# Antibody Fv designs against a 2Fe-2S cluster binding protein

The target was a 2Fe-2S iron-sulfur cluster binding domain-containing protein from Pseudomonadota.

Target sequence: MPNVTFSSPLLSHPVTIFTADEESSNVLALAEAHRIPLPHVCGRGECGDCMIDVLTLSGKLLGSILTEKEKARLSAAGKMTPEDIRLAEAKDIAPRYRLACQFVPRYEDVLVKFSGRPGDA

Starting Fv, with VH and VL each numbered sequentially: VH: QVQLQQSGPGLVKPSQTLSLTCGISGDSSFLEEIGYNWLRQSPSRGLEWLGRTIYVIRWFNDYAVSMKSRITINPDTSRNQFSLQLNSVTPEDTAVYYCARQPLYDEYSYVPQDIVWGRGTLVTVSS VL: QSVLTQPPSASGTPGQRVTISCSGSSSNSSLKIRNWYQQVPGKPPKLLIYYYDDRPSGVSDRFSGSKSGTSASLAISGLQSEDEADYYCEAHDARLKAEVFGGGTKLTVL

Modelled complex:
């Protein structure tokens, strides 16, 4: 069961959300459901406003796969290199930056950091 | 180079607590995002992972399902060591016990020289 | 029973290629067989392969790893007498947040 911990200057303390094994909500949806003020606009991986800094706390495993859209958006922001993509897809090494609307943790516990500024993880 | 140095009694009576300590030398203190693990090996069970402690924003412990009810792993940052306690031992807990440092969680922390095993400590559980 | 299945033994003659398999349950997609270890009697295990097919510095390129689905293989080419040892695969089980070892394969060099 992935635990998702949110940390941000907009929060007085880190907030941990406990999820079920079959949880299918992306990190943005989890944040909205728990009133975490994560920036967003499109919710479709197009604008990049929901960019987050993700640290795996236990186990390195695939969250949701990287779509071409997410890779393109993060690459354009300078947050994802070709090596990051190779390691994620060939070695199951989670990339550091994701779009919260595209990221569905599976089993890994994660720390999700966000600045509160759109597109500025 | 980092070295792991194990200590603890080699003989433990049934129903008592097995306690081992692993000292870390060579580099400075605990690294973040690196697992500090305990393992054991016996002829009947082979090589078994028992658990680990790891620091990111706080300490996390992961334990083998079979061990969760009996095991505790603690870091001691002031002494640069980490410990294993296994409660209520039986003769089936007789094994060579290893401590090991293994990167687990991201590319920036993972290099092969960060993978270090202690020499092993035979612990016999017998009356 | 280990959740990772290895043959209990393997053998070859000097100069030959030997392959050791490691299989997980096809129903457990959270299980990632990533590492291989060599153990000479009386010593702790030594890492041979990490992250499926990478070798640490100092490990001969005679050792290679590969994966296919929920299975992994270690290949040893140009077999030498000092390769006689026990070989273990290791997987990370992300659902259980645990490491799992195979039962080991005793390699004999004839």
């Amino acid at each position: 069961m992935p635990n998702v911990t949110f940390s941000s200057p907009l929060l007085s303390h880190p907030v941990t959300i406990f999820t079920a094994d079959e949880e299918s909500s992306n990190v943005l949806a989890l944040a909205e459901a728990h009133r975490i003020p994560l920036p967003h606009v499109c919710g479709r991986g197009e604008c990049g406003d929901c960019m987050i800094d993700v640290l795996t706390l236990s186990g390195k495993l695939l969250g949701s796969i990287l779509t071409e859209k997410e890779k393109a958006r993060l690459s354009a922001a300078g947050k994802m290199t070709p090596e990051d993509i190779r390691l994620a897809e060939a070695k199951d090494i989670a990339p550091r930056y994701r779009l919260a609307c595209q990221f569905v943790p599976r089993y890994e516990d994660v720390l999700v950091k966000f600045s509160g500024r759109p597109g500025d993880a | 180079q980092v070295q792991l140095q194990q200590s603890g009694p080699g003989l433990v009576k049934p129903s008592q607590t097995l306690s081992l300590t692993c000292g870390i030398s060579g580099d400075s203190s605990f690294l973040e995002e690196i697992g500090y693990n305990w393992l054991r090996q016996s002829p009947s069970r082979g090589l078994e992972w028992l658990g680990r402690t790891i620091y990111v924003i706080r300490w996390f412990n992961d334990y083998a399902v079979s061990m969760k009810s009996r095991i505790t792993i603690n870091p001691d940052t002031s002494r640069n060591q980490f410990s294993l306690q296994l409660n209520s031992v039986t003769p089936e807990d007789t094994a060579v016990y290893y401590c090991a440092r293994q990167p687990l969680y991201d590319e920036y922390s993972y290099v092969p020289q960060d993978i270090v095993w202690g020499r092993g400590t035979l612990v016999t559980v017998s009356s | 029973q280990s959740v990772l299945t290895q043959p209990p033994s393997a053998s070859g003659t000097p100069g030959q290629r030997v392959t050791i398999s490691c299989s997980g349950s096809s129903s457990n997609s959270s299980l990632k067989i990533r590492n291989w270890y060599q153990q000479v009697p009386g010593k702790p295990p030594k890492l041979l392969i990490y992250y499926y097919d990478d070798r640490p510095s100092g490990v001969s390129d005679r050792f290679s790893g590969s994966k296919s689905g929920t299975s992994a293989s270690l290949a040893i080419s140009g077999l030498q007498s000092e390769d006689e040892a026990d070989y273990y695969c290791e997987a990370h089980d992300a659902r259980l947040k645990a490491e799992v070892f195979g039962g080991g394969t005793k390699l004999t060099v004839l």

All structures and binding outcomes here were predicted by computer, and none was measured.

## VL Tyr52Phe

The predicted outcome of VL Tyr52Phe was a loss of binding. In CDR-L2, the tyrosine had rested against target Lys91 and Asp92 and hydrogen-bonded to the latter. Phenylalanine lacks the hydroxyl that can donate to a carboxylate, which may explain the loss, but the mutant could not be placed reliably enough to check. Tyrosine was retained.

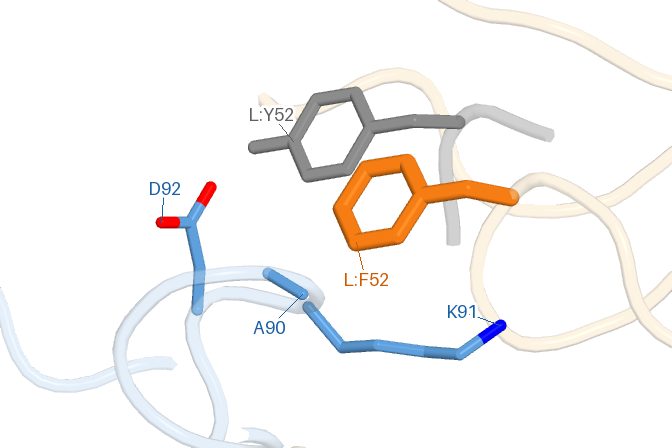
VL Tyr52Phe, with the old side chain in gray, the new one in orange and target Ala90, Lys91 and Asp92 in blue. Each close-up shows one of several predicted models, with close polar atoms joined by dashes; the text follows the consensus of the predictions, so the two can differ.

## VL His92Tyr

The computed binding call for VL His92Tyr was a gain. This CDR-L3 position exchanged contact with target Gly59 for neighboring Ser58. Elsewhere, VH Val56 reached target Leu111, VL Arg34 met target Lys60, and VL Lys97 hydrogen-bonded to the backbone of target Met1, while VH Tyr105 left target Lys60 and VL Ala94 left target Leu61. The larger ring may have seated the surrounding loops better. This design became the parent sequence.

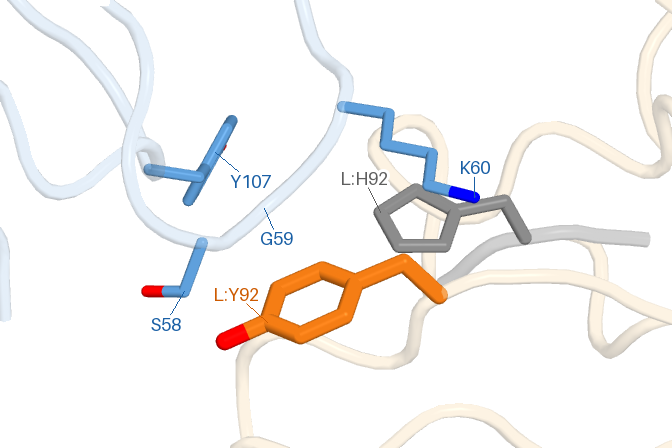
VL His92Tyr with target Ser58, Gly59, Lys60 and Tyr107.

## VH Leu104Ile

It seemed that VH Leu104Ile left predicted affinity higher. In CDR-H3, leucine had lain against target Leu55 and Leu57, whereas isoleucine met target Lys60. Framework residue VH Asp62 gained hydrogen bonds to target Ser58 and the Gly59 backbone, although some contacts lapsed, including VH Val56 with target Leu111. Isoleucine is the same size but branches closer to the backbone, so the benefit plausibly came from shape. The mutation was carried forward.

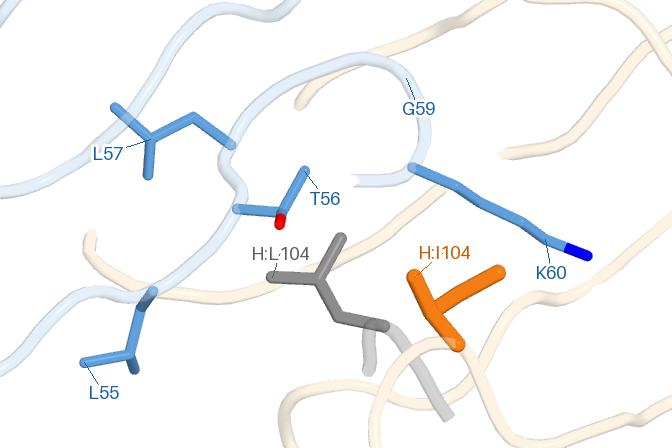
VH Leu104Ile with target Leu55, Thr56, Leu57, Gly59 and Lys60.

## VL Tyr51Trp

VL Tyr51Trp resulted in a loss of modelled binding. The CDR-L2 residue kept its backbone hydrogen bond to target Lys91 and its contact with target Ile93, but no longer lay against the lysine. VL Arg34 also lost its hydrogen bonds to the backbone of target Lys91 and Asp92. The bulkier indole probably fitted this target loop less closely, and the parent sequence was kept.

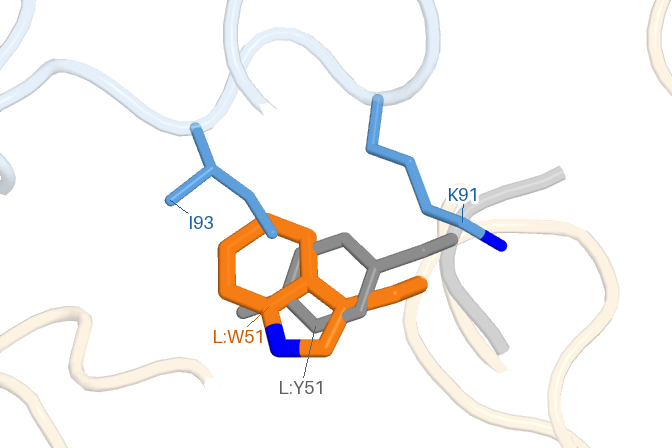
VL Tyr51Trp beside target Lys91 and Ile93.

## VL Lys32Tyr

For VL Lys32Tyr, the prediction was a gain in binding. Tyrosine preserved this CDR-L1 position's contacts with target Leu62 and Asp92 and added a hydrogen bond to target Arg106. Its neutral hydroxyl can accept a bond from arginine, which a charged lysine cannot, and this likely helped. Among other adjustments, VH Phe60 gained contact with target Thr56 and Ser58, while VL Arg95 lost a hydrogen bond to target Tyr107. The mutation joined the parent sequence.

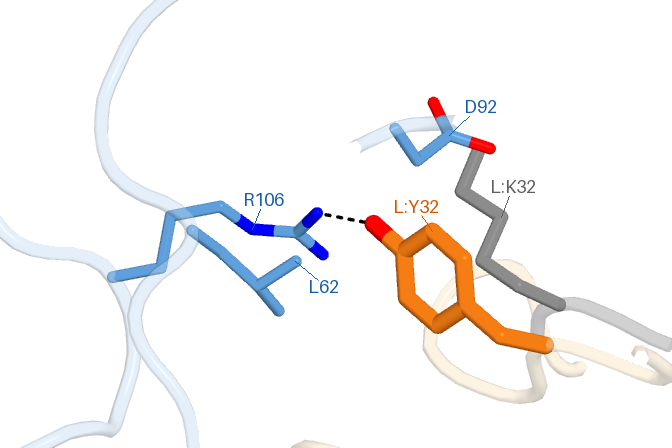
VL Lys32Tyr with target Leu62, Asp92 and Arg106.

## VH Phe60Tyr

VH Phe60Tyr appeared to leave computed affinity about where it was. The CDR-H2 ring stayed against target Leu57 and Ser58, replaced its packing against target Thr56 with a hydrogen bond, and also bonded to the backbone of target Gly59. The new bonds may only have repaid the cost of removing water from the hydroxyl. Phenylalanine was retained.

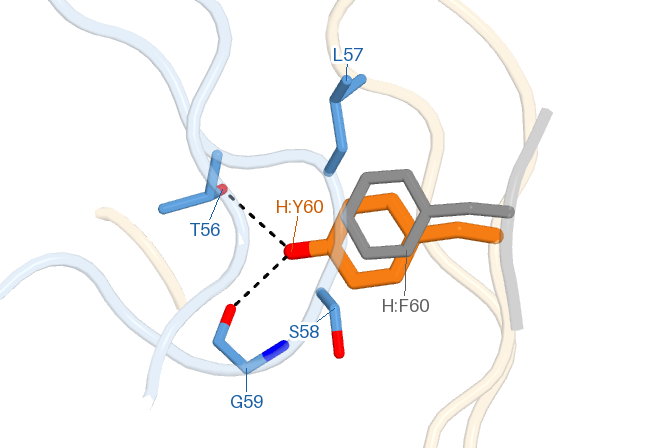
VH Phe60Tyr alongside target Thr56, Leu57, Ser58 and Gly59.

## VH Arg52Pro

The modelled outcome of VH Arg52Pro was a large loss of binding. The arginine had sat near the like charge of target Lys60, and proline made no lasting target contact. The Fv shifted, separating VH Phe60 from target Thr56 and Ser58 and breaking the bond from VH Asp62 to the target Gly59 backbone. Proline restricts the backbone and lacks an amide hydrogen, so distortion of CDR-H2 may have outweighed any relief of repulsion. The mutation was dropped.

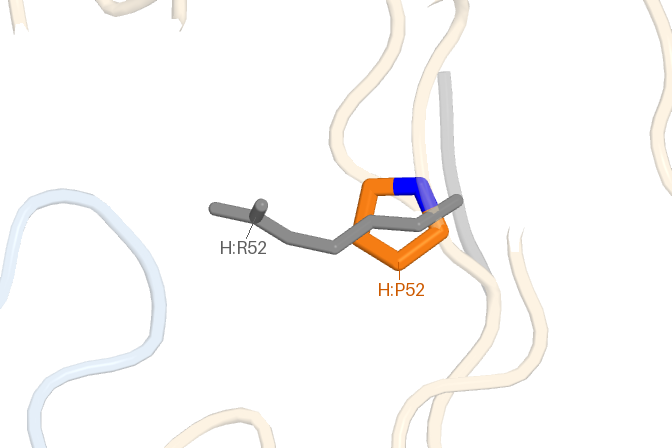
VH Arg52Pro, with the old binder laid onto the new pose and no target residue near enough to draw.

## VH Val56Ala

The binding prediction for VH Val56Ala was a loss. Valine in CDR-H2 had made hydrophobic contact with target Leu55, while alanine only grazed target Leu57. VH Tyr105 also lost its hydrogen bonds to target Thr56. A methyl group was probably too small to cover this nonpolar stretch of strand, and valine stayed.

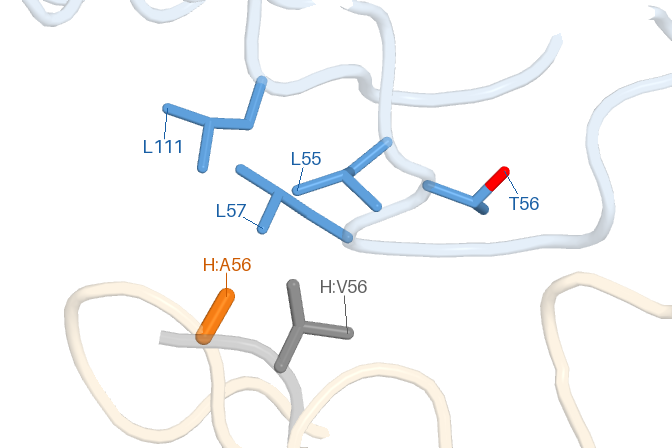
VH Val56Ala with target Leu55, Thr56, Leu57 and Leu111.

## VL Asp53Asn

It seemed that VL Asp53Asn left predicted affinity far lower. The salt bridge from this CDR-L2 position to target Lys91 became a hydrogen bond, and VH Phe60 and VH Tyr105 lost interactions with target Thr56. Because asparagine nearly matches aspartate in shape, the missing negative charge was the likeliest cause. The parent sequence was unchanged.

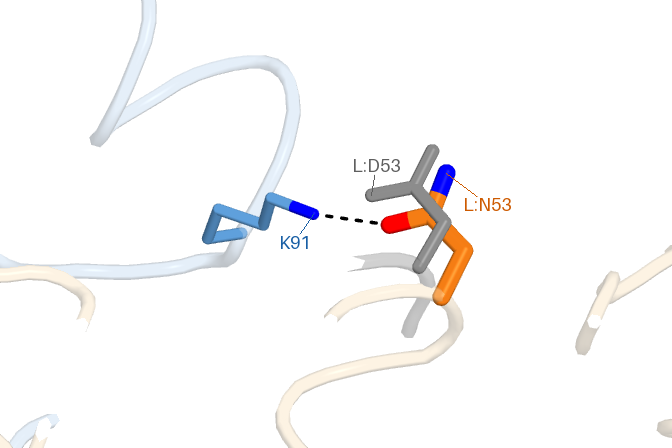
VL Asp53Asn beside target Lys91.

## VL Tyr32Trp

The computed result of VL Tyr32Trp was a large loss of binding. Tryptophan met target Leu61 in place of Leu62 and Asp92, and the hydrogen bond to target Arg106 disappeared. The Fv also moved, drawing VH Phe60 away from target Thr56 and Ser58. A site that had accommodated lysine and favored tyrosine may have been too tight for an indole, which also lacks tyrosine's accepting oxygen. Tyrosine was kept.

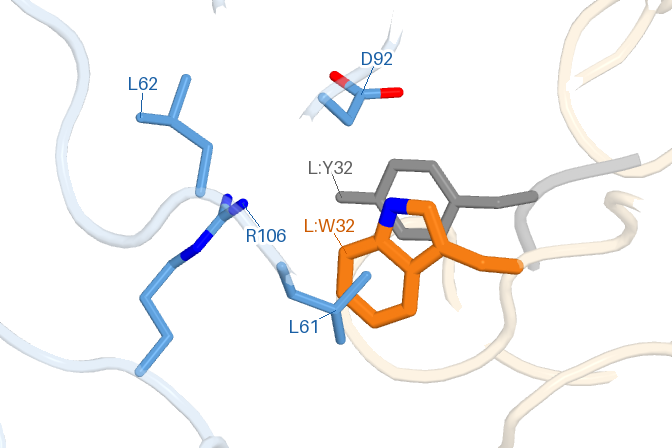
VL Tyr32Trp with target Leu61, Leu62, Asp92 and Arg106.

## VH Asp106Leu

The modelled binding call for VH Asp106Leu was a large loss. Aspartate in CDR-H3 had touched target Ile93, but leucine merely brushed target Lys60. The binding pose changed, and VH Phe60 again left target Thr56 and Ser58. Although leucine looks the better partner for an isoleucine, the aspartate may have been supporting the loop's conformation. The mutation was not adopted.

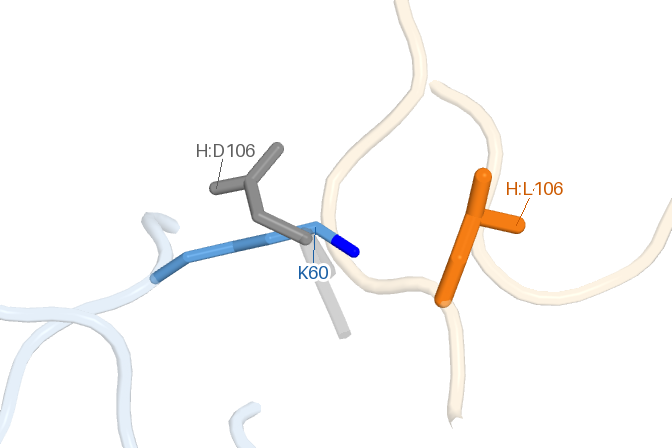
VH Asp106Leu near target Lys60, with the old binder laid onto the new pose.

## VL Arg95Lys

VL Arg95Lys appeared to leave expected affinity essentially unchanged. Lysine in CDR-L3 leaned on target Tyr107 as arginine had, suggesting that the guanidinium group was dispensable. VH Asp106 lost contact with target Ile93 at no evident cost, so that contact alone was unlikely to explain the previous design's result. Arginine remained in the parent sequence.

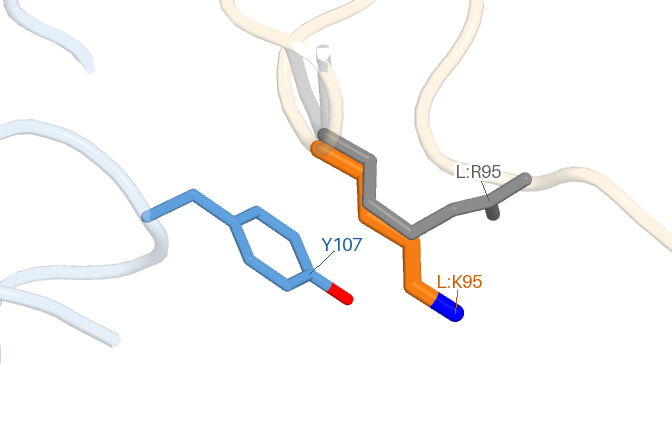
VL Arg95Lys beside target Tyr107.

## VH Tyr110Arg

The predicted outcome of VH Tyr110Arg was a loss of binding. Neither residue made persistent contact with the target, so direct contacts did not explain it. Elsewhere, VH Val56 left target Leu55 and VH Phe60 left target Thr56 and Ser58, while VH Ile57 reached target Pro14. An indirect effect through the shape of CDR-H3 was possible. Tyrosine was retained.

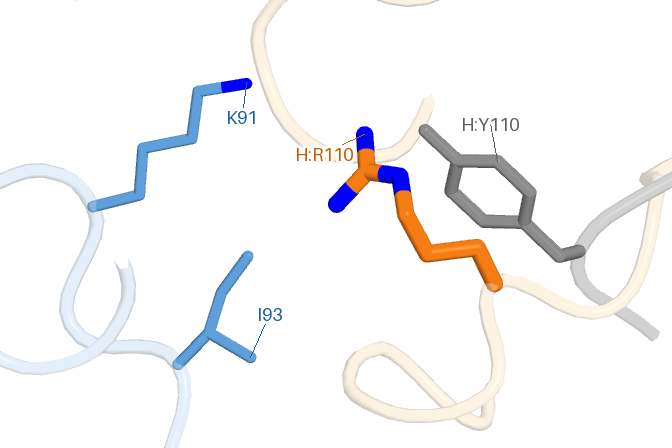
VH Tyr110Arg with target Lys91 and Ile93, the old binder superimposed on the new pose.

## VL Arg95Glu

For VL Arg95Glu, the computed call was no real change in binding. Glutamate still rested on target Tyr107, as arginine and lysine had, which suggested that their shared aliphatic stem mattered more than charge. VH Asp62 gained contact with target Ser58, while VH Phe60 left target Thr56 and Ser58 and VH Tyr105 lost a hydrogen bond to target Thr56. Those same losses therefore probably did not, on their own, explain the earlier setbacks. The parent sequence was kept.

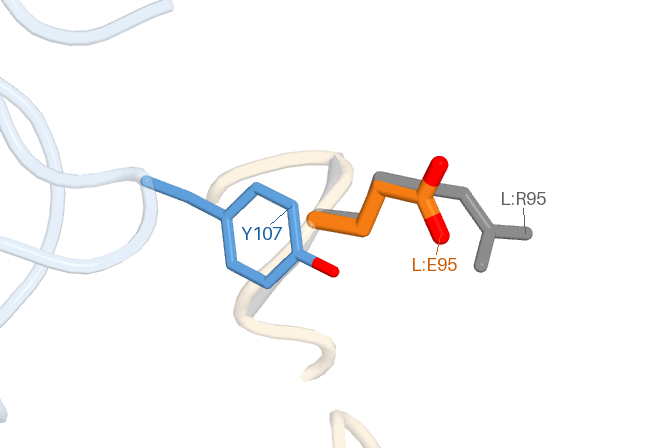
VL Arg95Glu beside target Tyr107.

## VH Leu104Ile/VL Lys32Tyr/VL His92Tyr

The best design combined these three mutations. It was predicted to bind far better than the starting Fv, and its interface was modelled with confidence.

Final sequence: VH: QVQLQQSGPGLVKPSQTLSLTCGISGDSSFLEEIGYNWLRQSPSRGLEWLGRTIYVIRWFNDYAVSMKSRITINPDTSRNQFSLQLNSVTPEDTAVYYCARQPIYDEYSYVPQDIVWGRGTLVTVSS VL: QSVLTQPPSASGTPGQRVTISCSGSSSNSSLYIRNWYQQVPGKPPKLLIYYYDDRPSGVSDRFSGSKSGTSASLAISGLQSEDEADYYCEAYDARLKAEVFGGGTKLTVL

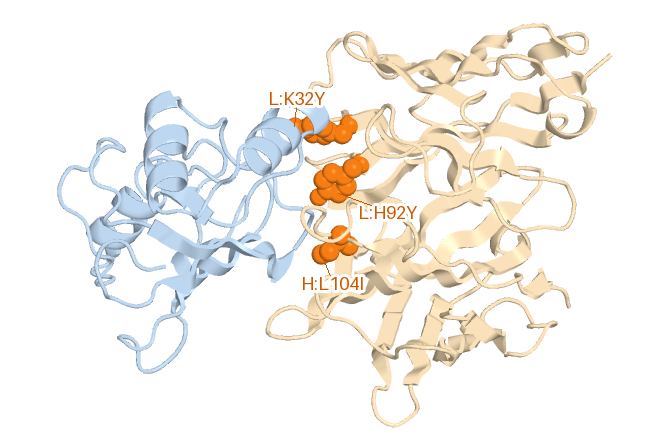
The final complex, with the target in pale blue, the binder in pale orange and side chains that differ from the start as orange spheres.

Around target Lys91, Asp92 and Ile93, the predictions favored complementary charge and tyrosine rings. VL Asp53 and VL Asp54 formed salt bridges with target Lys91, and neutralizing VL Asp53 was very costly. Tyrosine outperformed phenylalanine at VL 52, tryptophan at VL 51, and both lysine and tryptophan at VL 32, where it reached target Arg106.

Along target Leu55 to Lys60, they favored valine over alanine at VH 56, isoleucine over leucine at VH 104, tyrosine over histidine at VL 92, and either phenylalanine or tyrosine at VH 60. VH Asp62 and VH Tyr105 supplied hydrogen bonds there and VL Glu99 paired with target Lys60, although none of these was varied. Against target Tyr107, VL 95 tolerated a long side chain of either charge.

The predictions also favored keeping VH Arg52, VH Asp106 and VH Tyr110, whose direct contacts looked unfavorable, modest or absent. They argued against proline, leucine and arginine at those respective positions, probably because the original residues helped hold the binding loops in place.